# Mutating a helical minibinder against a Pseudomonas antitoxin protein

The starting design was a 64-residue minibinder with two helices, set against an antitoxin Xre/MbcA/ParS-like toxin-binding domain-containing protein from Pseudomonas.

Target sequence, possibly a single domain: MPLGYDPNAPKQAVNLLVNGDLLDRAAAIDLNLSAVLENAIAEAVAQSHECEQGLEESRDAILDESVDQIDPNVLTAAIGVFGGATQAKKWLTTPARALGNKRPAEANIEQVMDLIGRIEHGFGA

Starting design: SDYMKMAMIMELRRLIRMTNRRIAMLKRLYARTGDEEIARMIQALSAINSAYNERAFRLVVELF

The predicted pose of the binder on its target:
Amino acid sequence: MPLGYDPNAPKQAVNLLVNGDLLDRAAAIDLNLSAVLENAIAEAVAQSHECEQGLEESRDAILDESVDQIDPNVLTAAIGVFGGATQAKKWLTTPARALGNKRPAEANIEQVMDLIGRIEHGFGA
Amino acid sequence: SDYMKMAMIMELRRLIRMTNRRIAMLKRLYARTGDEEIARMIQALSAINSAYNERAFRLVVELF
């Protein structure tokens, strides 16, 4: 699902409390509240689903623990290089030749950060 | 050759960054309007971007 959910699913009403001044301002610009809310929910669900799918697809508890224990700086750097958390986490669990076929999530942090830099800068040359 | 693979990775990364900026703009517009044509545009660009990411990922695994 490219949007991360089925946009054709039946719509349901929800009851919400929202700041009245904010609602007045939103009405003044003809803001589509349903679209704003749906997009915000879709983004939140996509982030949660991404984490859950990674855990559910992995039958190896060691892989899940390795990704959960990864240095936040390593994860942030990998996200920058691979364009998103899904691809970054996939790479972090893929054996890398430059790391002696160790998974980056299980390798020495300094070596992993150096490798990410080499990938980012095209061999540093 | 490794040079050709690295050059392709760099080009794919540039295309991905450009496409991500376009998707981000379209998502903001979709959030404001609810226009289903914009949702279809996001869908198409996301599919193209996914293909770019997958190819770049494979090249990185081959090189590193």

All structures and binding changes described here were predicted by computation, not observed in experiments.

On the binder's second helix, Phe57 lay against target Phe82, Lys90 and Trp91, and Val60 against target Phe82 and Ile119. The terminal Phe64 nestled among target Leu115, Arg118, Ile119 and Phe123, its backbone hydrogen-bonded to those of target Arg97 and Ala98. From the first helix, Arg13 reached target Glu120.

Each variant was built on and compared with the incumbent, the best design up to that point. All mutations were in the binder.

## Arg13→Met, Lys27→His, Leu63→Ile

Arg13→Met, Lys27→His and Leu63→Ile together gave a poorer predicted binder. Arg13 had hydrogen-bonded to the backbone of target Glu120, Leu63 had rested on target Phe123, and Lys27 was peripheral. Methionine lacks arginine's hydrogen-bond donors, but the variant had no reliable pose in which to check that explanation.

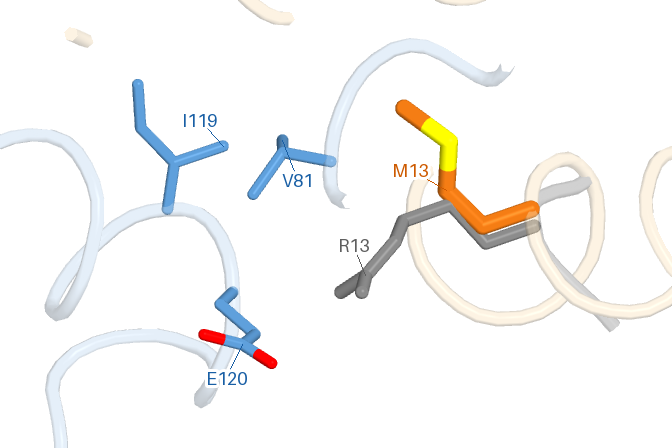
Arg13→Met overlaid on the earlier pose near target Val81, Ile119 and Glu120, with the old side chain gray, the new one orange and target residues blue. These views use one predicted model apiece and draw its polar contacts as dashes; a bond that most other predictions lack is treated as absent in the text.

## Phe57→Trp

Predicted affinity fell with Phe57→Trp. The phenyl ring had fitted against target Phe82, Lys90 and Trp91. The larger indole may have been too bulky there, although its placement was uncertain.

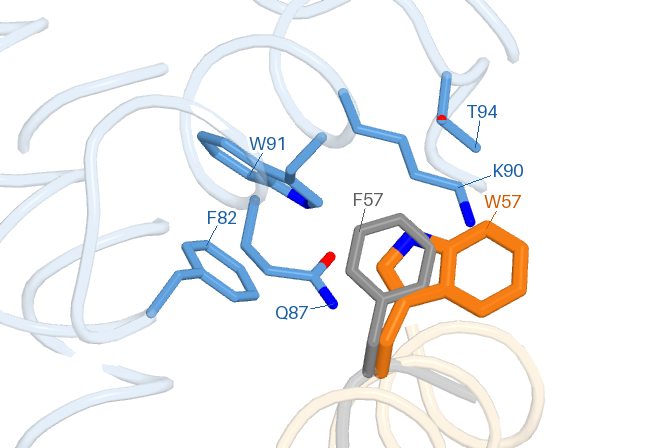
Phe57→Trp overlaid on the earlier pose beside target Phe82, Lys90 and Trp91.

## Ser46→Phe, Val60→Tyr, Glu62→Gln

The variant with Ser46→Phe, Val60→Tyr and Glu62→Gln was a poorer predicted binder. Its pose was unresolved. Previously, Ser46 had grazed target Pro2, Glu62 had bonded through its backbone to target Arg97, and Val60 had sat against target Phe82 and Ile119. Tyrosine might have crowded that hydrophobic patch, but it was not tested alone.

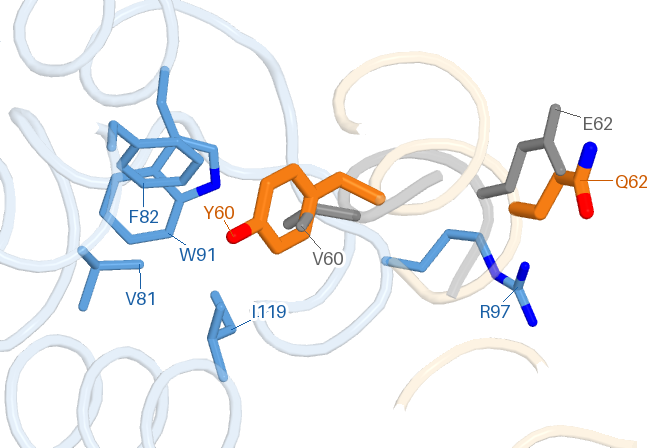
Val60→Tyr and Glu62→Gln superimposed on the earlier pose, with target Phe82, Arg97 and Ile119.

## Arg13→Ser, Tyr30→Trp, Ile42→Met

Combining Arg13→Ser, Tyr30→Trp and Ile42→Met lowered predicted affinity. Serine was probably too short to reach target Glu120 as arginine had. Ile42 had leaned on target Leu3, while Tyr30 had only skimmed the surface. Without a dependable pose, the cause remained open.

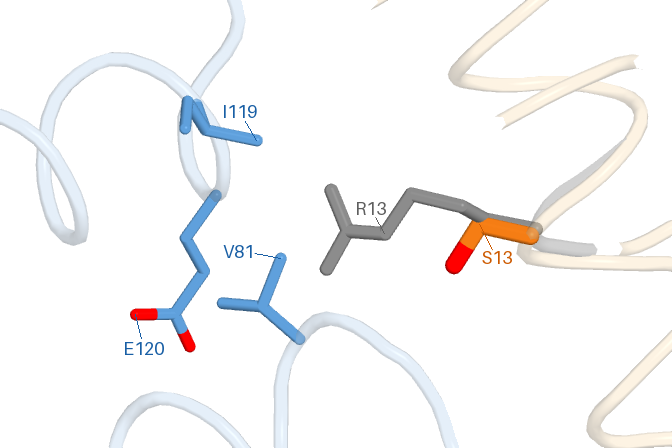
Arg13→Ser overlaid on the earlier pose near target Val81, Ile119 and Glu120.

## Phe64→Leu

Phe64→Leu made a poorer predicted binder. The ring had lain among target Leu115, Arg118, Ile119 and Phe123. Leucine is also hydrophobic but smaller, and plausibly covered less of that surface, though the complex could not be modelled with confidence.

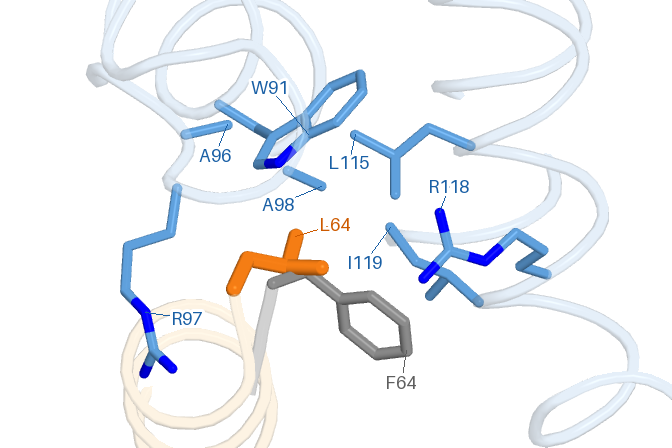
Phe64→Leu superimposed on the earlier pose among target Arg97, Ala98, Leu115, Arg118 and Ile119.

## Ala31→Leu, Gln43→Ser

Predicted affinity stayed about level with Ala31→Leu and Gln43→Ser, and neither was kept. Ala31 had touched target Asn39, and Gln43 target Pro2. The new arrangement was uncertain, but the outcome suggested that these contacts contributed little or that the changes offset each other.

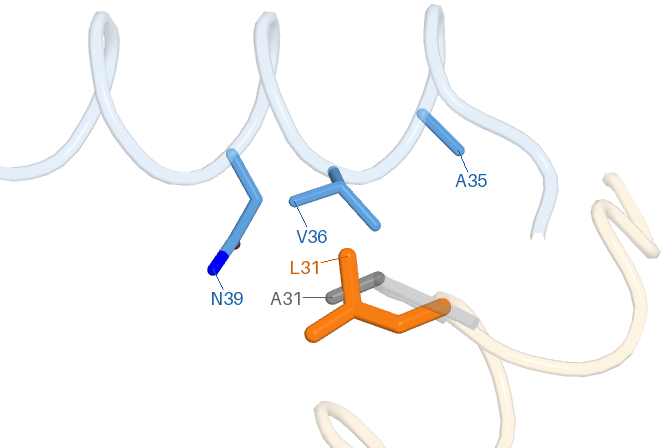
Ala31→Leu overlaid on the earlier pose beside target Ala35, Val36 and Asn39.

## Gln43→Tyr, Glu62→Tyr, Phe64→Leu

With Gln43→Tyr, Glu62→Tyr and Phe64→Leu, predicted affinity fell, leaving the starting design as the incumbent. No trustworthy pose showed what became of the contacts from Gln43 to target Pro2 or from Glu62 to target Arg97. Leu64 had already been unfavorable alone and may have been enough to explain the loss.

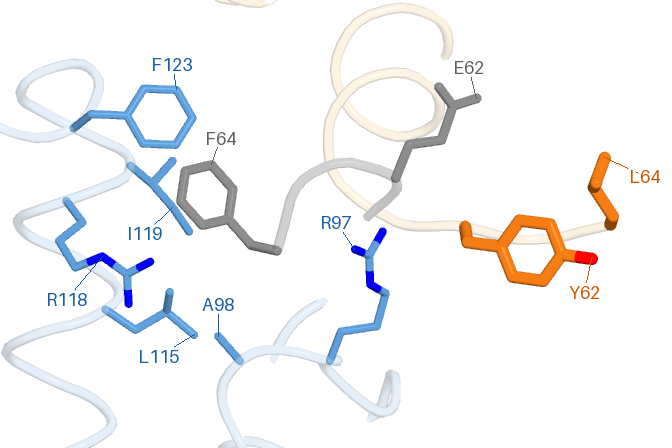
Phe64→Leu and Glu62→Tyr placed on the earlier pose, with target Arg97, Leu115, Ile119 and Phe123.

## Asn53→Lys

Asn53→Lys produced a far better predicted binder, which became the incumbent. Asparagine, on the second helix, had scarcely reached target Phe82. Lysine hydrogen-bonded to the backbone of target Gly83 and lay against both that glycine and target Gln87. Its length probably let it deliver an amine to the loop while its hydrocarbon stem added packing.

Elsewhere, binder Arg13 gained a bond to the backbone of target Val81, binder Met10 met target Glu120, and binder Gln43 met target Leu3. Binder Phe64 lost contact with target Arg118.

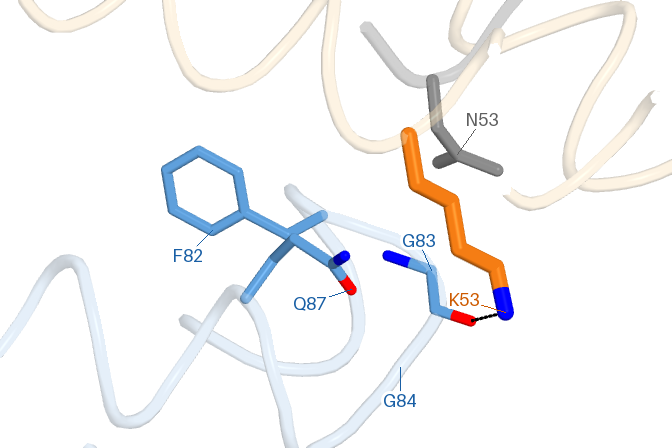
Asn53→Lys beside target Phe82, Gly83, Gly84 and Gln87.

## Phe64→Leu with Lys53 present

On this incumbent, Phe64→Leu lowered predicted affinity. Leucine preserved the backbone bonds to target Arg97 and Ala98 and still touched target Leu115, Ile119 and Ala125, but no longer target Phe123 or Gly124. The ring's broader reach therefore seemed to matter. A close approach of like charges, binder Glu36 and target Glu38, also disappeared without rescuing the variant.

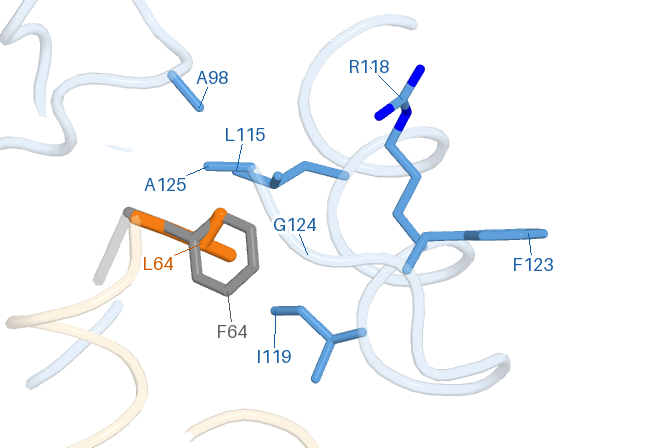
Phe64→Leu among target Leu115, Ile119, Phe123, Gly124 and Ala125.

## Arg40→Asn, Val60→Ser, Glu62→Gln

Predicted affinity fell sharply with Arg40→Asn, Val60→Ser and Glu62→Gln. Arg40 had only brushed target Asn8, and Glu62 had held target Arg97 through its backbone. The likeliest cost was putting a small polar serine against target Phe82 and Ile119, though the mutations were not separated and the pose was unreliable.

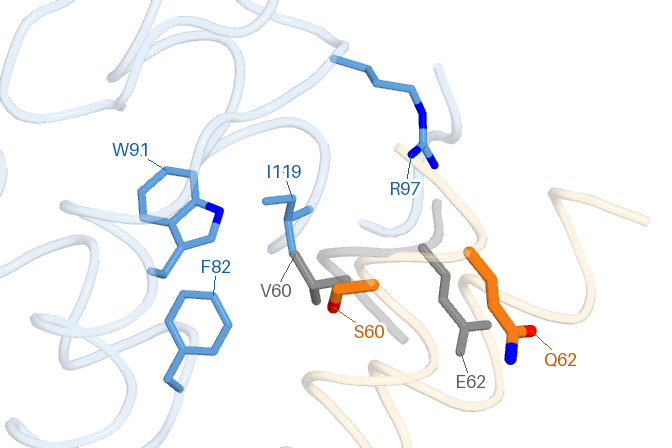
Val60→Ser and Glu62→Gln overlaid on the earlier pose near target Phe82, Trp91, Arg97 and Ile119.

## Arg13→Ile, Glu36→Gln

Arg13→Ile with Glu36→Gln raised predicted affinity, and both were carried forward. Position 13 exchanged hydrogen bonds to the target backbone at Val81 and Glu120 for hydrophobic contact with target Val81 and Ile119. Binder Arg17 took up a polar role, bonding to the backbone of target Gly80 and forming a salt bridge with target Glu120.

The neutral Gln36 gave up a salt bridge to target Lys11 but escaped the like charge of target Glu38. Contacts from binder Met10 to target Glu120 and binder Phe57 to target Phe82 were lost. Either mutation could have driven the net gain.

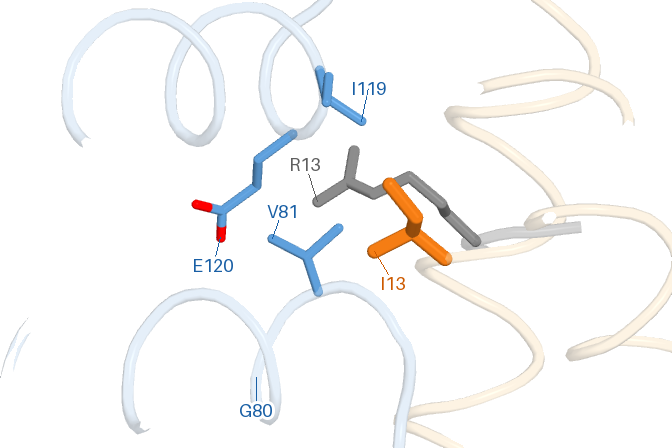
Arg13→Ile beside target Gly80, Val81, Ile119 and Glu120.

## Val61→Gln

The Val61→Gln variant was a poorer predicted binder. Valine had rested against target Thr94, whereas glutamine made only glancing contact with target Trp91, Thr94, Pro95 and Arg97. A compact nonpolar group apparently suited this spot better than a flexible amide.

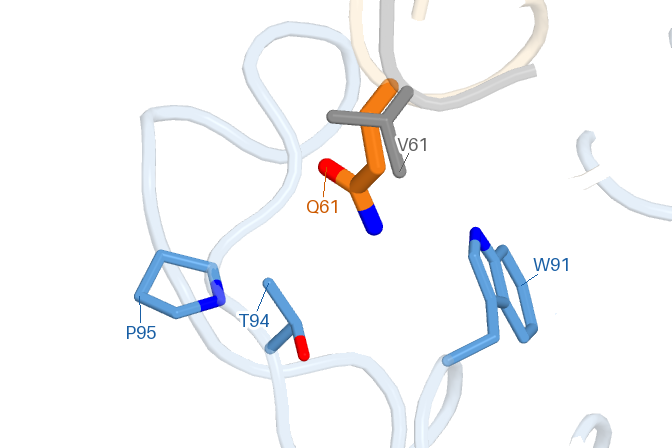
Val61→Gln near target Trp91, Thr94 and Pro95.

## Ala47→Glu, Ala56→Leu, Glu62→Asp

Predicted affinity rose with Ala47→Glu, Ala56→Leu and Glu62→Asp, making this variant the incumbent. Leu56 reached target Phe82, where alanine had made no lasting contact, and binder Phe57 gained contact with target Thr94. Asp62 kept the backbone bond to target Arg97, and position 47 stayed unengaged. Added hydrophobic packing was a plausible cause, although no variant isolated it.

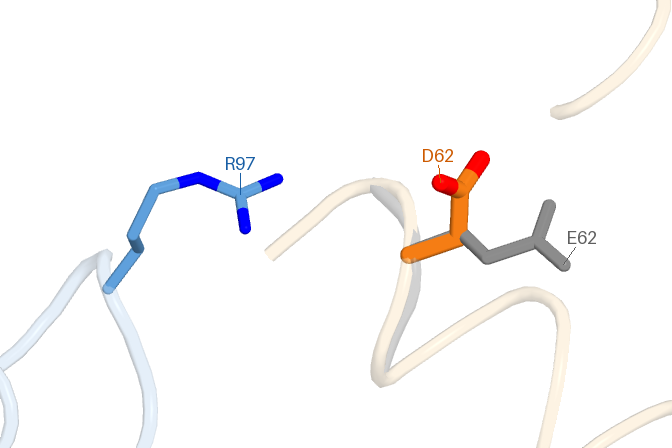
Glu62→Asp beside target Arg97, with the old binder overlaid on the new pose.

## Ile13→Glu, Glu54→Ala, Leu56→Met

Ile13→Glu, Glu54→Ala and Leu56→Met yielded a far poorer predicted binder. It could not be placed reliably. Glu54 had made no persistent contact, but Ile13 had covered target Val81 and Ile119, and Leu56 target Phe82. A carboxylate at position 13, facing nonpolar residues near target Glu120, might have suffered both desolvation and repulsion.

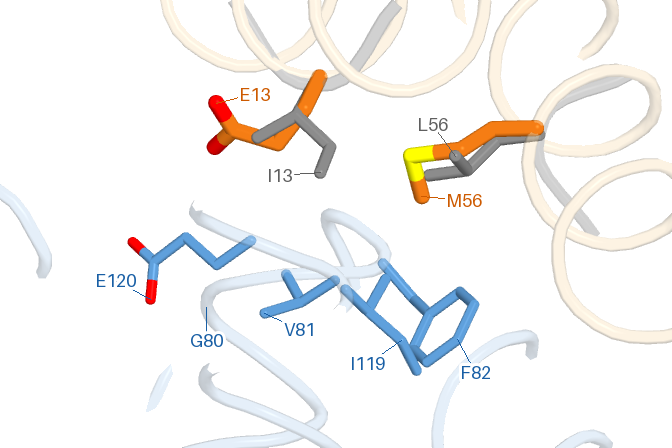
Ile13→Glu and Leu56→Met superimposed on the earlier pose, with target Val81, Phe82, Ile119 and Glu120.

## Arg17→Glu, Asn20→Leu, Asp62→Glu

Predicted affinity dropped steeply with Arg17→Glu, Asn20→Leu and Asp62→Glu. Reversing the charge at position 17 removed the bond to target Gly80 and the salt bridge with target Glu120. Leu20 touched target Gly83 but could not replace asparagine's hydrogen bond to its backbone. Position 62 still held target Arg97. The lost polar interactions probably outweighed a new contact between binder Val60 and target Trp91.

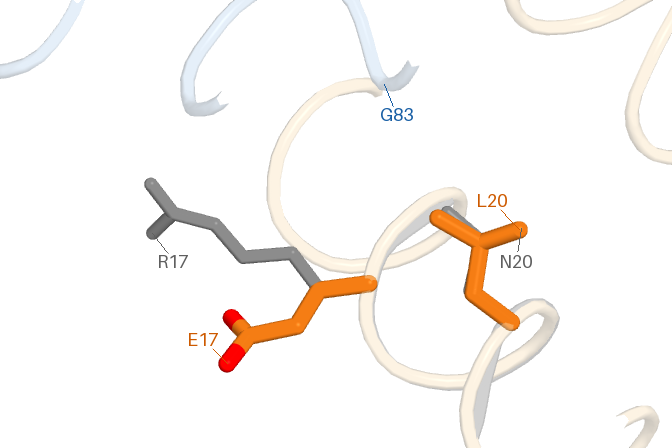
Arg17→Glu and Asn20→Leu with target Gly83, the old binder overlaid on the new pose.

## Met6→Ser

Met6→Ser left predicted affinity essentially unchanged and was not retained. Methionine had lain against target Ile119 and Gly122, while serine merely grazed the glycine. Binder Ile9 picked up contact with target Ile119, perhaps compensating.

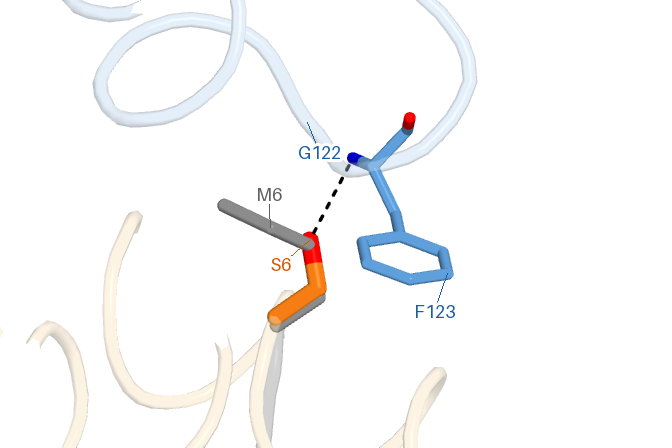
Met6→Ser near target Gly122 and Phe123, with the old binder superimposed on the new pose.

## Ile13→Met, Phe57→Gln, Asp62→Gln

The combination of Ile13→Met, Phe57→Gln and Asp62→Gln was a much poorer predicted binder. Met13 touched target Glu120 instead of Val81 and Ile119. Gln57 met target Phe82, Gln87 and Lys90 but lost the ring's packing against target Trp91 and Thr94. Gln62 no longer bonded to target Arg97, and binder Arg17 and Asn20 lost their bonds to the target backbone. Disruption across both helices probably explained the size of the fall.

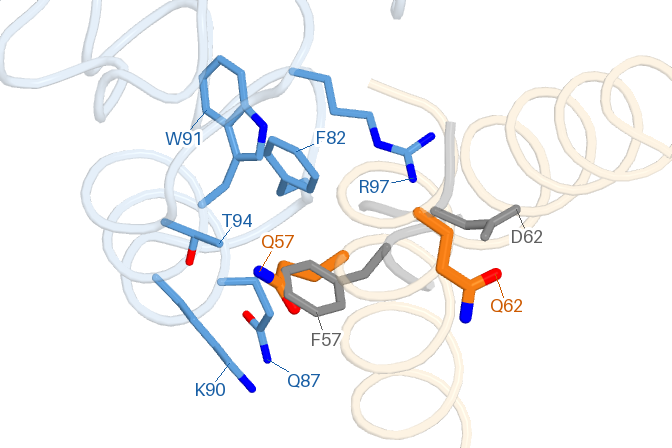
Phe57→Gln and Asp62→Gln among target Phe82, Gln87, Lys90, Trp91, Thr94 and Arg97.

## Ile16→Thr, Lys27→Ala, Lys53→Pro

Ile16→Thr, Lys27→Ala and Lys53→Pro brought a large fall in predicted affinity. Positions 16 and 27 made marginal contact at most, before or after. Pro53 still touched target Gln87 but lost lysine's bond to target Gly83, and the binder shifted. Proline cannot donate that bond and may also have distorted the second helix.

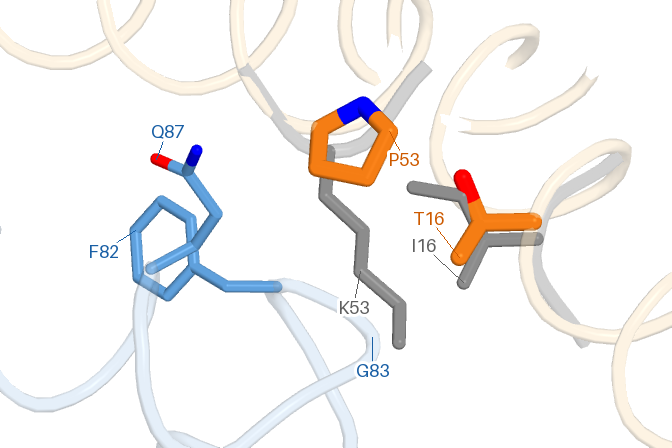
Lys53→Pro and Ile16→Thr near target Phe82, Gly83 and Gln87, with the old binder overlaid on the new pose.

## Arg17→Met

Predicted affinity fell with Arg17→Met. Methionine found no stable partner, whereas arginine had engaged the backbone of target Gly80 and the carboxylate of target Glu120. This single mutation suggested that a long side chain was insufficient without positive charge or hydrogen-bond donors.

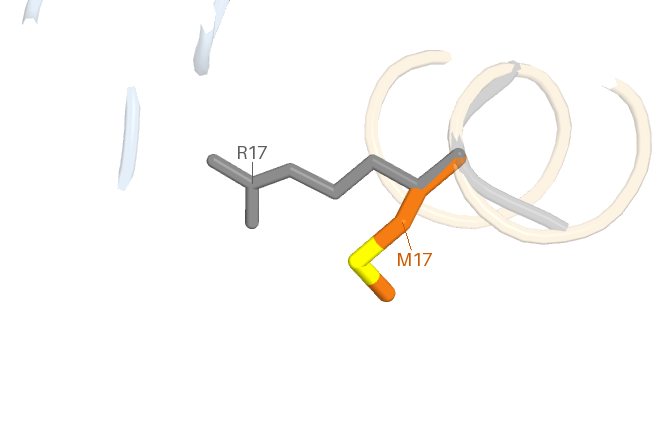
Arg17→Met with the old binder overlaid on the new pose and no target residue near enough to draw.

## The resulting design

The best design overall carried Arg13→Ile, Glu36→Gln, Ala47→Glu, Asn53→Lys, Ala56→Leu and Glu62→Asp. It was a far better predicted binder than the starting design, with a confidently modelled interface.

Final sequence: SDYMKMAMIMELIRLIRMTNRRIAMLKRLYARTGDQEIARMIQALSEINSAYKERLFRLVVDLF

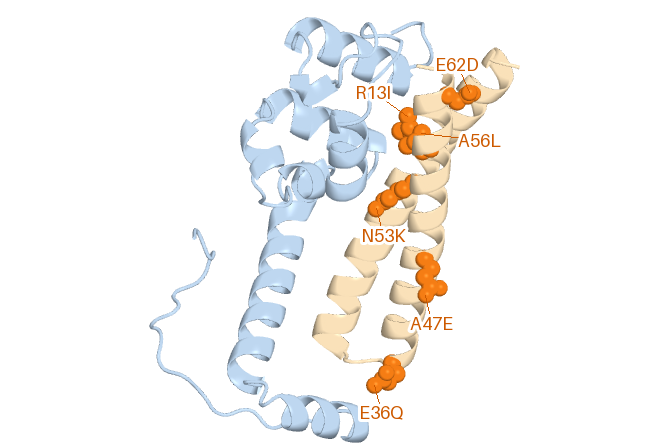
The whole final complex, with the target pale blue, the binder pale orange and side chains that differ from the start as orange spheres.

## What this target wants from a binder

The predictions favored hydrophobic coverage of target Val81, Phe82, Trp91, Thr94, Ile119 and Phe123. The binder supplied it with branched aliphatic side chains at Ile13, Leu56, Val60 and Val61, and phenyl rings at Phe57 and Phe64. Its backbone at positions 62 and 64 fastened the target loop around Arg97.

Beside that patch, they favored hydrogen-bond donors able to reach the target backbone. Binder Lys53, directed at target Gly83, gave the clearest predicted gain. Binder Asn20 met the same glycine, and binder Arg17 linked target Gly80 and Glu120. Binder positions 6, 31 and 43 appeared more tolerant.

Single mutations in the binder argued against enlarging Phe57 to tryptophan, trimming Phe64 to leucine, or replacing Val61 with glutamine or Arg17 with methionine. Less certainly, because they came in combinations, the predictions also disfavored acidic residues at 13 or 17, leucine at 20, proline at 53, glutamine at 57, and serine or tyrosine at 60.